Varying a minibinder against a 4Fe-4S ferredoxin-type protein

The binder covered a surface of two parts on its target, a 4Fe-4S ferredoxin-type domain-containing protein: a largely hydrophobic patch of helices and loops, and the exposed edge of the C-terminal strand.

Target sequence: MPRIEVDEKRCKACELCIVACPYEVIELANHFSPLGFHPACMVKPEACTGCMLCAFVCPDVAIEVYK

Starting binder, 94 residues: GIETYKNVPVTIEERDEDGNIIRTYDRTIKDLTFDLDGDRYRFLRREEFRDGDGDIVYPGFRLLSDDTARLNAWKFDEDKSKYRNIDSDIVTLQ

Backbone model:
């Protein structure tokens, strides 16, 4: 199953990945990261297609996509 | 709306884990297309490059201005079943 992992040490909660995801897979988490942000996380993992649009748009290169 | 940039030259310098350049890819993308929703990026048409060994490189682009985009390039790592970032750069658009 395709999925993403977000590196909380890089993610600055800019929300570009949320906007880019065509299936609304991603939202900000409820917890704080070590950087003091609510990092992006998967909230609808079953809808992920592995399309990489979130990773392409991330300015901090915080998202890894698994096949 | 849809914005398309023609004949975009792209150079990707693939680096290994130690930072050494191990491959260079030079390509010209005929039609680089972004689908924007207001000021927000929503969709990019996928591009794929193949090296001489048959490996696929996936260049990802984020529009920065009328003149520039951020490039993040990826290859699939079969051992880890994930895409690995191999290069990051800023590219000039026409």
């Amino acid at each position: 199953m395709p999925r993403i992992e977000v590196d909380e040490k890089r993610c600055k909660a800019c929300e570009l990945c949320i906007v880019a995801c065509p299936y609304e897979v991603i939202e900000l988490a409820n917890h704080f990261s070590p950087l003091g942000f609510h990092p992006a996380c998967m909230v609808k993992p079953e809808a992920c297609t592995g399309c990489m649009l979130c990773a392409f748009v991330c300015p901090d290169v915080a998202i890894e996509v698994y096949k | 709306g849809i914005e398309t940039y023609k004949n975009v030259p792209v150079t990707i310098e693939e680096r290994d884990e130690d930072g050494n350049i191990i491959r260079t890819y030079d390509r010209t993308i005929k039609d680089l297309t972004f689908d924007l929703d207001g000021d927000r990026y929503r969709f990019l048409r996928r591009e794929e490059f193949r090296d001489g060994d048959g490996d696929i490189v996936y260049p990802g682009f984020r529009l920065l201005s009328d003149d520039t985009a951020r490039l993040n390039a990826w290859k699939f790592d079969e051992d880890k079943s994930k895409y690995r970032n191999i290069d990051s750069d800023i590219v000039t658009l026409q």

All structures were generated by modelling and all effects on binding were predicted from them, not measured. Initially, binder W74 lay against target M52, A55, F56 and V61, while the binder's seventh strand paired with target V65 and K67. Each candidate was built from and compared with the template, the best design up to that point.

The first candidate, P59A, was predicted to be a stronger binder than the starting design. Both proline and alanine, in the binder's fifth strand, only grazed target F56. Alanine restores a backbone NH and may have suited the strand better, and neighbouring binder Y58 gained contact with target F56. This became the template.

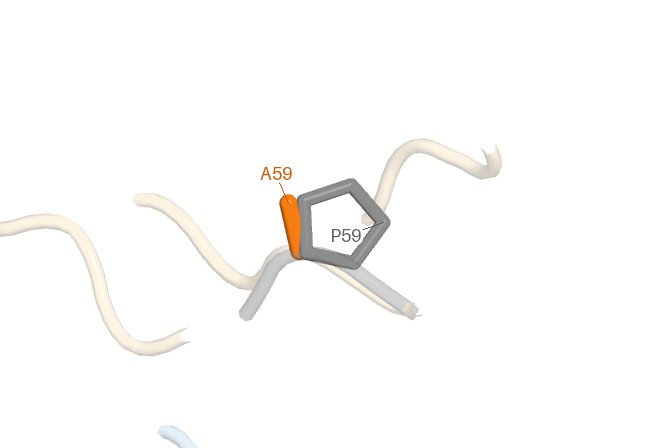
P59A, with no target residue near enough to draw; close-ups show old side chains in gray, new ones in orange and target residues in blue. In every panel, a dashed line is a polar contact in that particular model; the discussion ignores those that don't recur across predictions.

K82V rendered the binder less potent in the prediction. In the seventh strand, lysine had rested against target E64 and Y66, forming a salt bridge with E64. Valine touched both residues but could not pair with the charge, a likely reason for the decline.

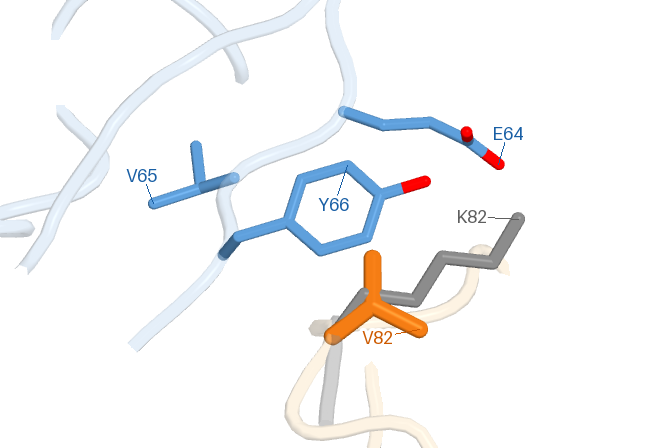
K82V beside target E64, V65 and Y66.

With Y41I/S81I/Y83M in place, predicted binding fell steeply. Binder Y41, in a loop, had touched target L53. Binder S81 and Y83 had made backbone hydrogen bonds to target K67 and V65 respectively. The candidate could not be placed reliably on the target, and this comparison could not apportion the loss among its changes.

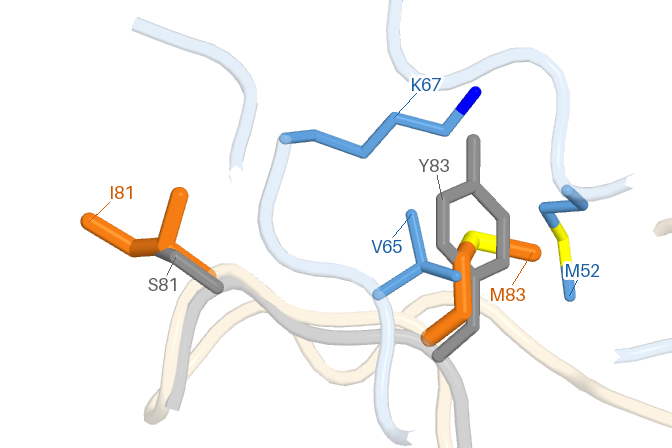
Y83M and S81I with target M52, V65 and K67.

As a variant of the template, R42M/R46E/Y83F was computed to be a weaker binder. Binder F83 kept the tyrosine's contacts and added target K67. Loop position 42 lost a faint contact with target V19, while position 46, in the fourth strand, lost its hydrogen bond to the target C51 backbone and its contact with target F56. This suggested R46E as the cause, although no candidate isolated it.

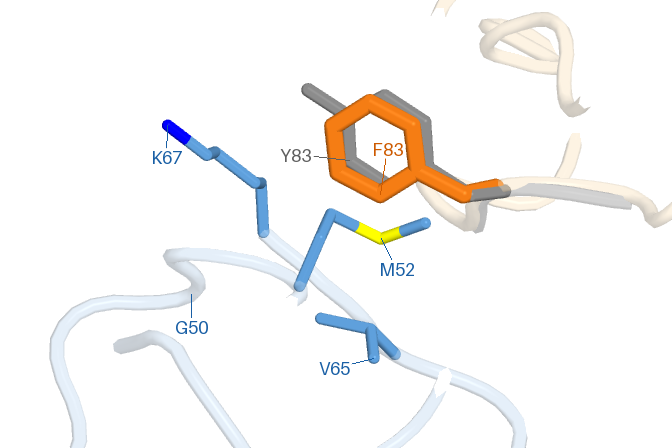
Y83F with target G50, M52, V65 and K67.

The predicted affinity of W74V, set against the template, came out behind. Tryptophan had reached from the sixth strand to target M52, A55, F56 and V61, whereas valine reached only F56. The short, branched side chain presumably left much of this hydrophobic patch uncovered.

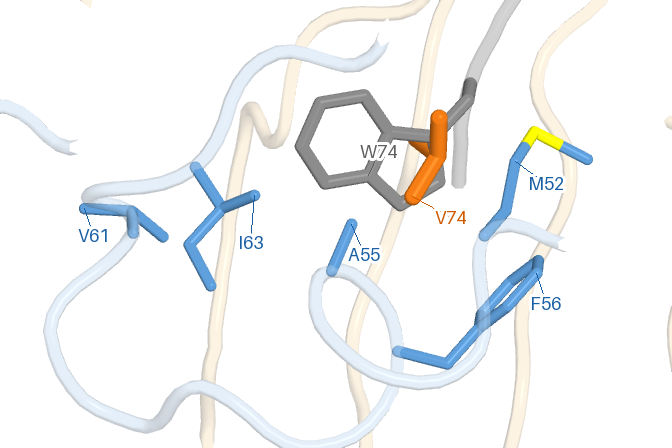
W74V facing target M52, A55, F56 and V61.

Y83L was expected to leave the binder holding the target far less tightly. The tyrosine had lain against target M52 and V65 where the strands paired, and with leucine the model found no dependable binding arrangement. Leucine can make the same backbone hydrogen bonds, so the missing feature was probably the broad aromatic side chain. That reading also fitted the earlier candidates, in which the arrangement survived with phenylalanine but not with methionine.

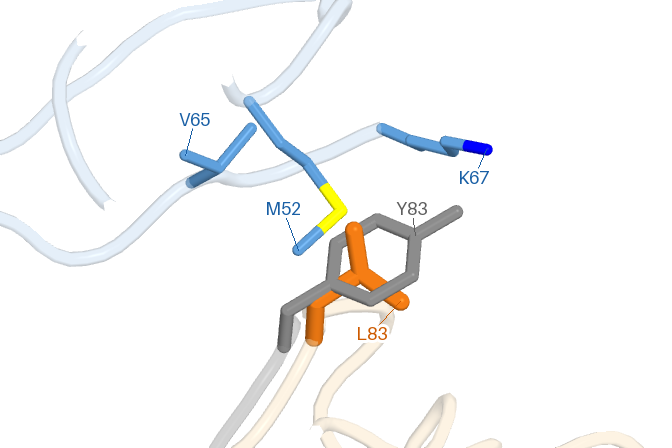
Y83L with target M52, V65 and K67.

The K80M candidate was modelled as neither stronger nor weaker than the template. Either side chain at this loop position merely brushed target Y66, so the charge apparently mattered little. The template stayed unchanged.

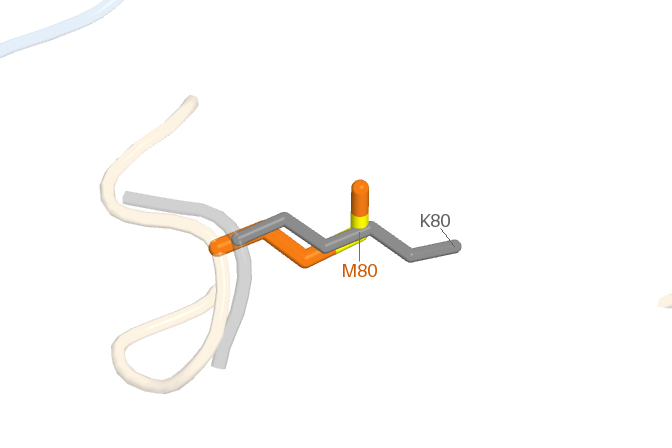
K80M, with no target residue near enough to draw.

R62G made the binder less potent by computation. The arginine, in the fifth strand, had lain against target L16 and V57, and glycine made no lasting contact. Lost packing was a plausible cause, and glycine's flexibility may also have loosened the strand.

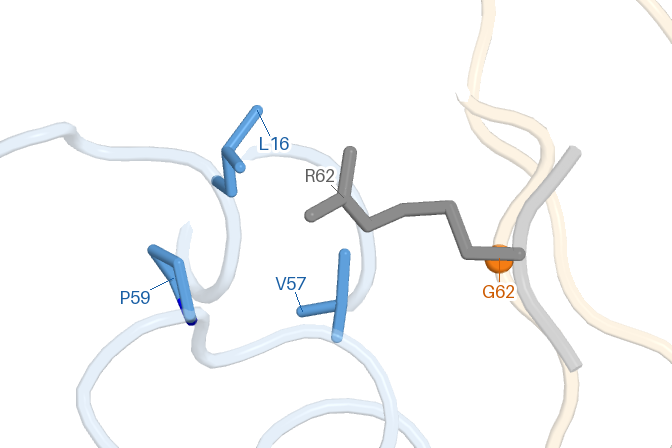
R62G with target L16, V57 and P59.

With W74F in place, predicted binding rose. Phenylalanine gave up target V61 but, unlike valine, retained M52 and A55 along with F56. Nearby, binder N72 gained a hydrogen bond to the target A55 backbone. That bond had also appeared with valine, so it was not sufficient by itself; the smaller ring may have allowed a closer fit while still covering the patch. The template now carried P59A/W74F.

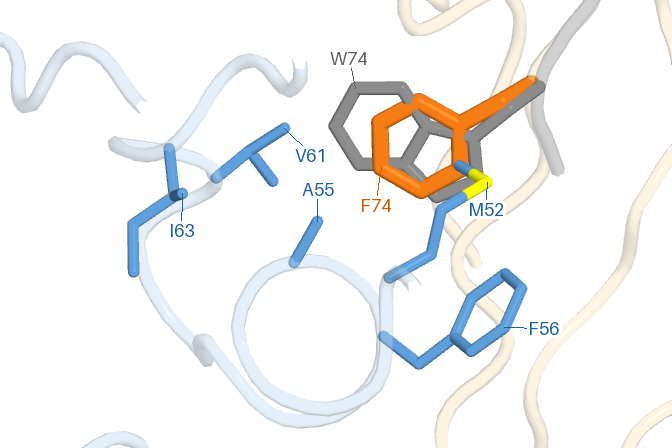
W74F facing target M52, A55, F56 and V61.

As a variant of this new template, R62K was predicted to be an equally effective binder. Lysine lost the arginine's hydrogen bond to the target V57 backbone but still rested against that residue. Taken with the glycine result, this suggested that a long side chain mattered more than the bond. Arginine was retained.

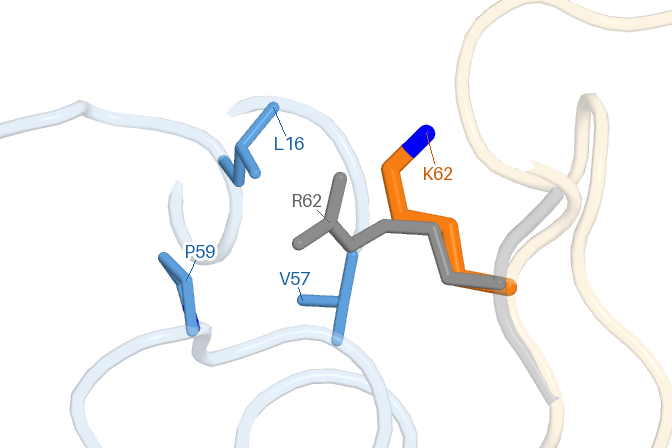
R62K with target L16, V57 and P59.

The computed affinity of E17D/Y41P/S81D came out about even with the template. Binder loop position 17 had no persistent contact in either form, and position 41 exchanged target V19 and A20 for L53. Binder D81 preserved the backbone hydrogen bond to target K67, an interaction that does not use the side chain. None of these changes was kept.

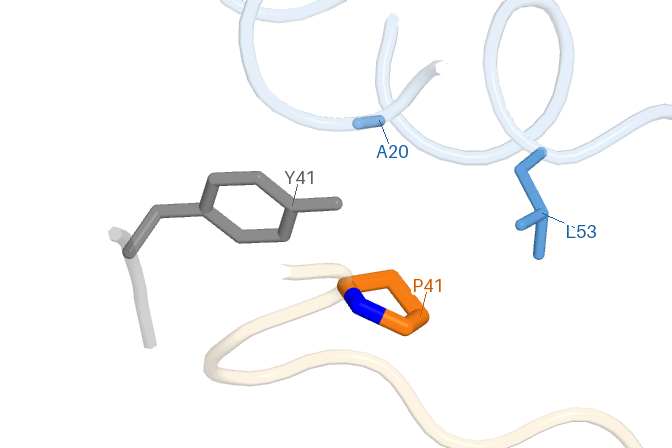
Y41P near target A20 and L53, with the old binder superposed on the new pose.

Y41G/A59L/R70H was expected to leave the binder holding the target more tightly. Glycine at 41 gave up target V19 and A20, and leucine at 59 still only skimmed target F56. In the sixth strand, histidine at 70 lay against target P59, whose backbone the arginine had hydrogen-bonded. An imidazole ring can pack well against proline, leucine suits a strand and glycine can ease a turn, but no single change could be credited. All three entered the template.

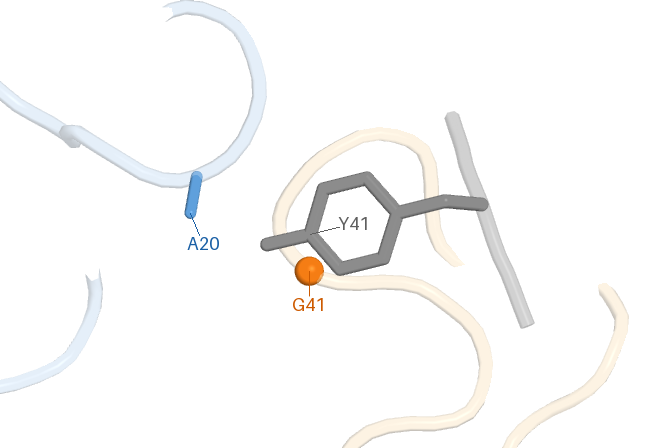
Y41G near target A20, with the old binder superposed on the new pose.

Built from that template, D39E was neither stronger nor weaker in the prediction. The longer loop side chain just reached target V19, where aspartate had made no regular contact. A carboxylate has little to offer a valine, and the change was not kept.

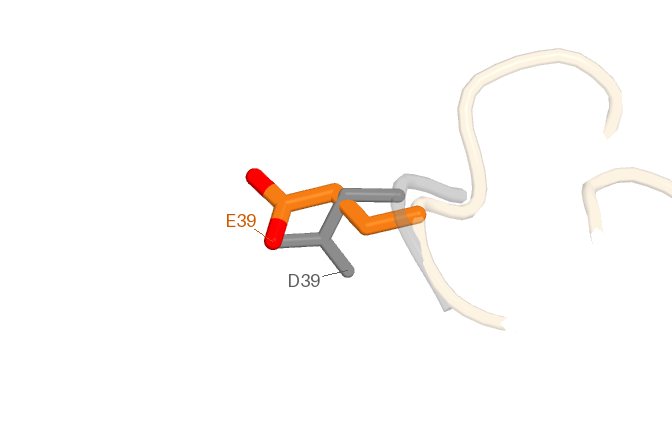
D39E, with no target residue near enough to draw.

G41A rendered the binder neither more nor less potent in the model. The added methyl group met target L53, whereas glycine had made no stable contact. Packing from this loop position seemed to add little, and glycine remained.

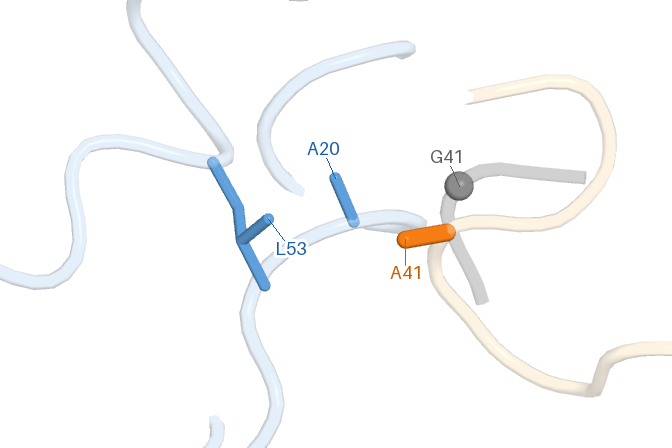
G41A with target A20 and L53.

With R42E/G52P/L59A in place, predicted binding stayed level. Binder position 42, previously disengaged, now touched target L16; loop position 52 remained disengaged; and position 59 kept its marginal contact with target F56. The effects were either small or offsetting, and the template stood.

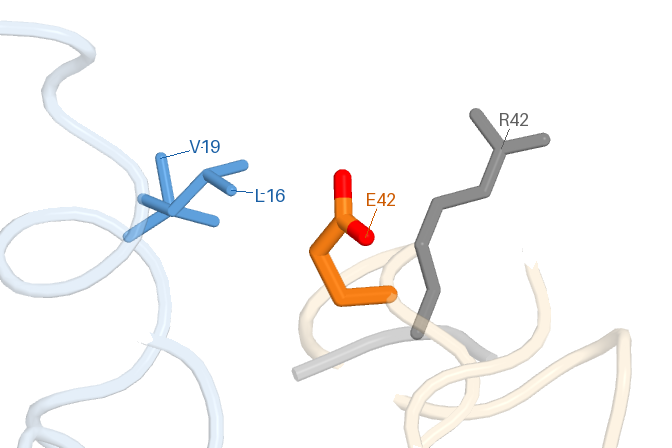
R42E with target L16 and V19.

As a variant of the template, K80Q was computed to bind about equally well and was not adopted. Glutamine, like lysine and methionine, made only glancing contact with target Y66.

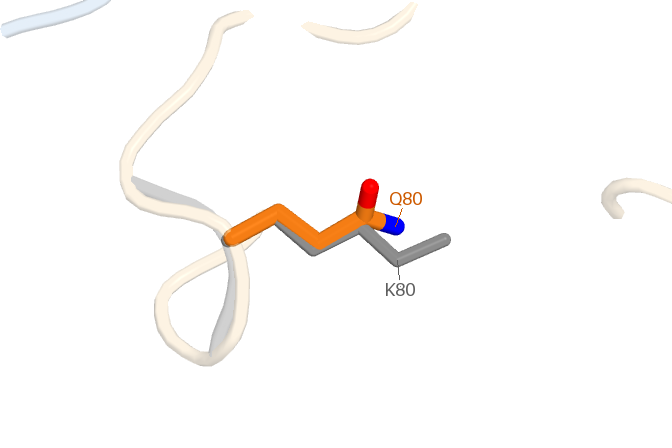
K80Q, with no target residue near enough to draw.

The best design overall thus carried Y41G/P59L/R70H/W74F relative to the start. It was predicted to bind far better, through a confidently modelled interface.

Final sequence: GIETYKNVPVTIEERDEDGNIIRTYDRTIKDLTFDLDGDRGRFLRREEFRDGDGDIVYLGFRLLSDDTAHLNAFKFDEDKSKYRNIDSDIVTLQ

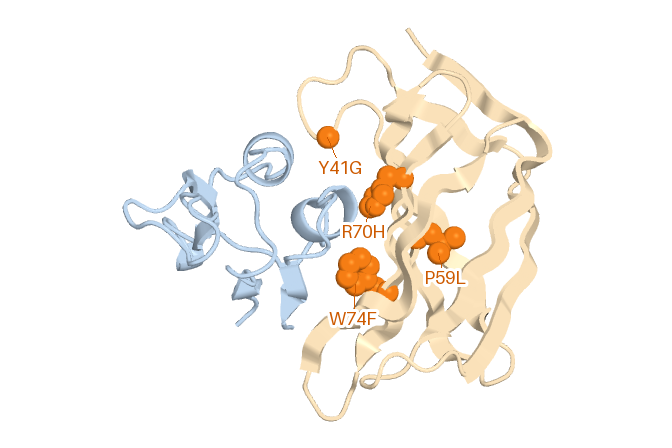
The final complex, with the target pale blue, the binder pale orange and side chains that differ from the start as orange spheres.

The predictions favored a binder that covered the hydrophobic patch and paired with the target's strand edge. They preferred aromatic side chains at binder 74 and 83: phenylalanine at 74 against target M52, A55 and F56, and tyrosine at 83 against target M52 and V65. They also favored lysine at binder 82 opposite target E64, and a long side chain, arginine or lysine, at binder 62 against target V57. Support for binder R46 and H70 came only from combined changes, while binder positions 39, 41 and 80 tolerated substitution. The predictions disfavored proline within the binder strand at 59, a small side chain at 62 or 74, loss of the salt bridge at 82 and, most strongly, an aliphatic replacement for the ring at 83.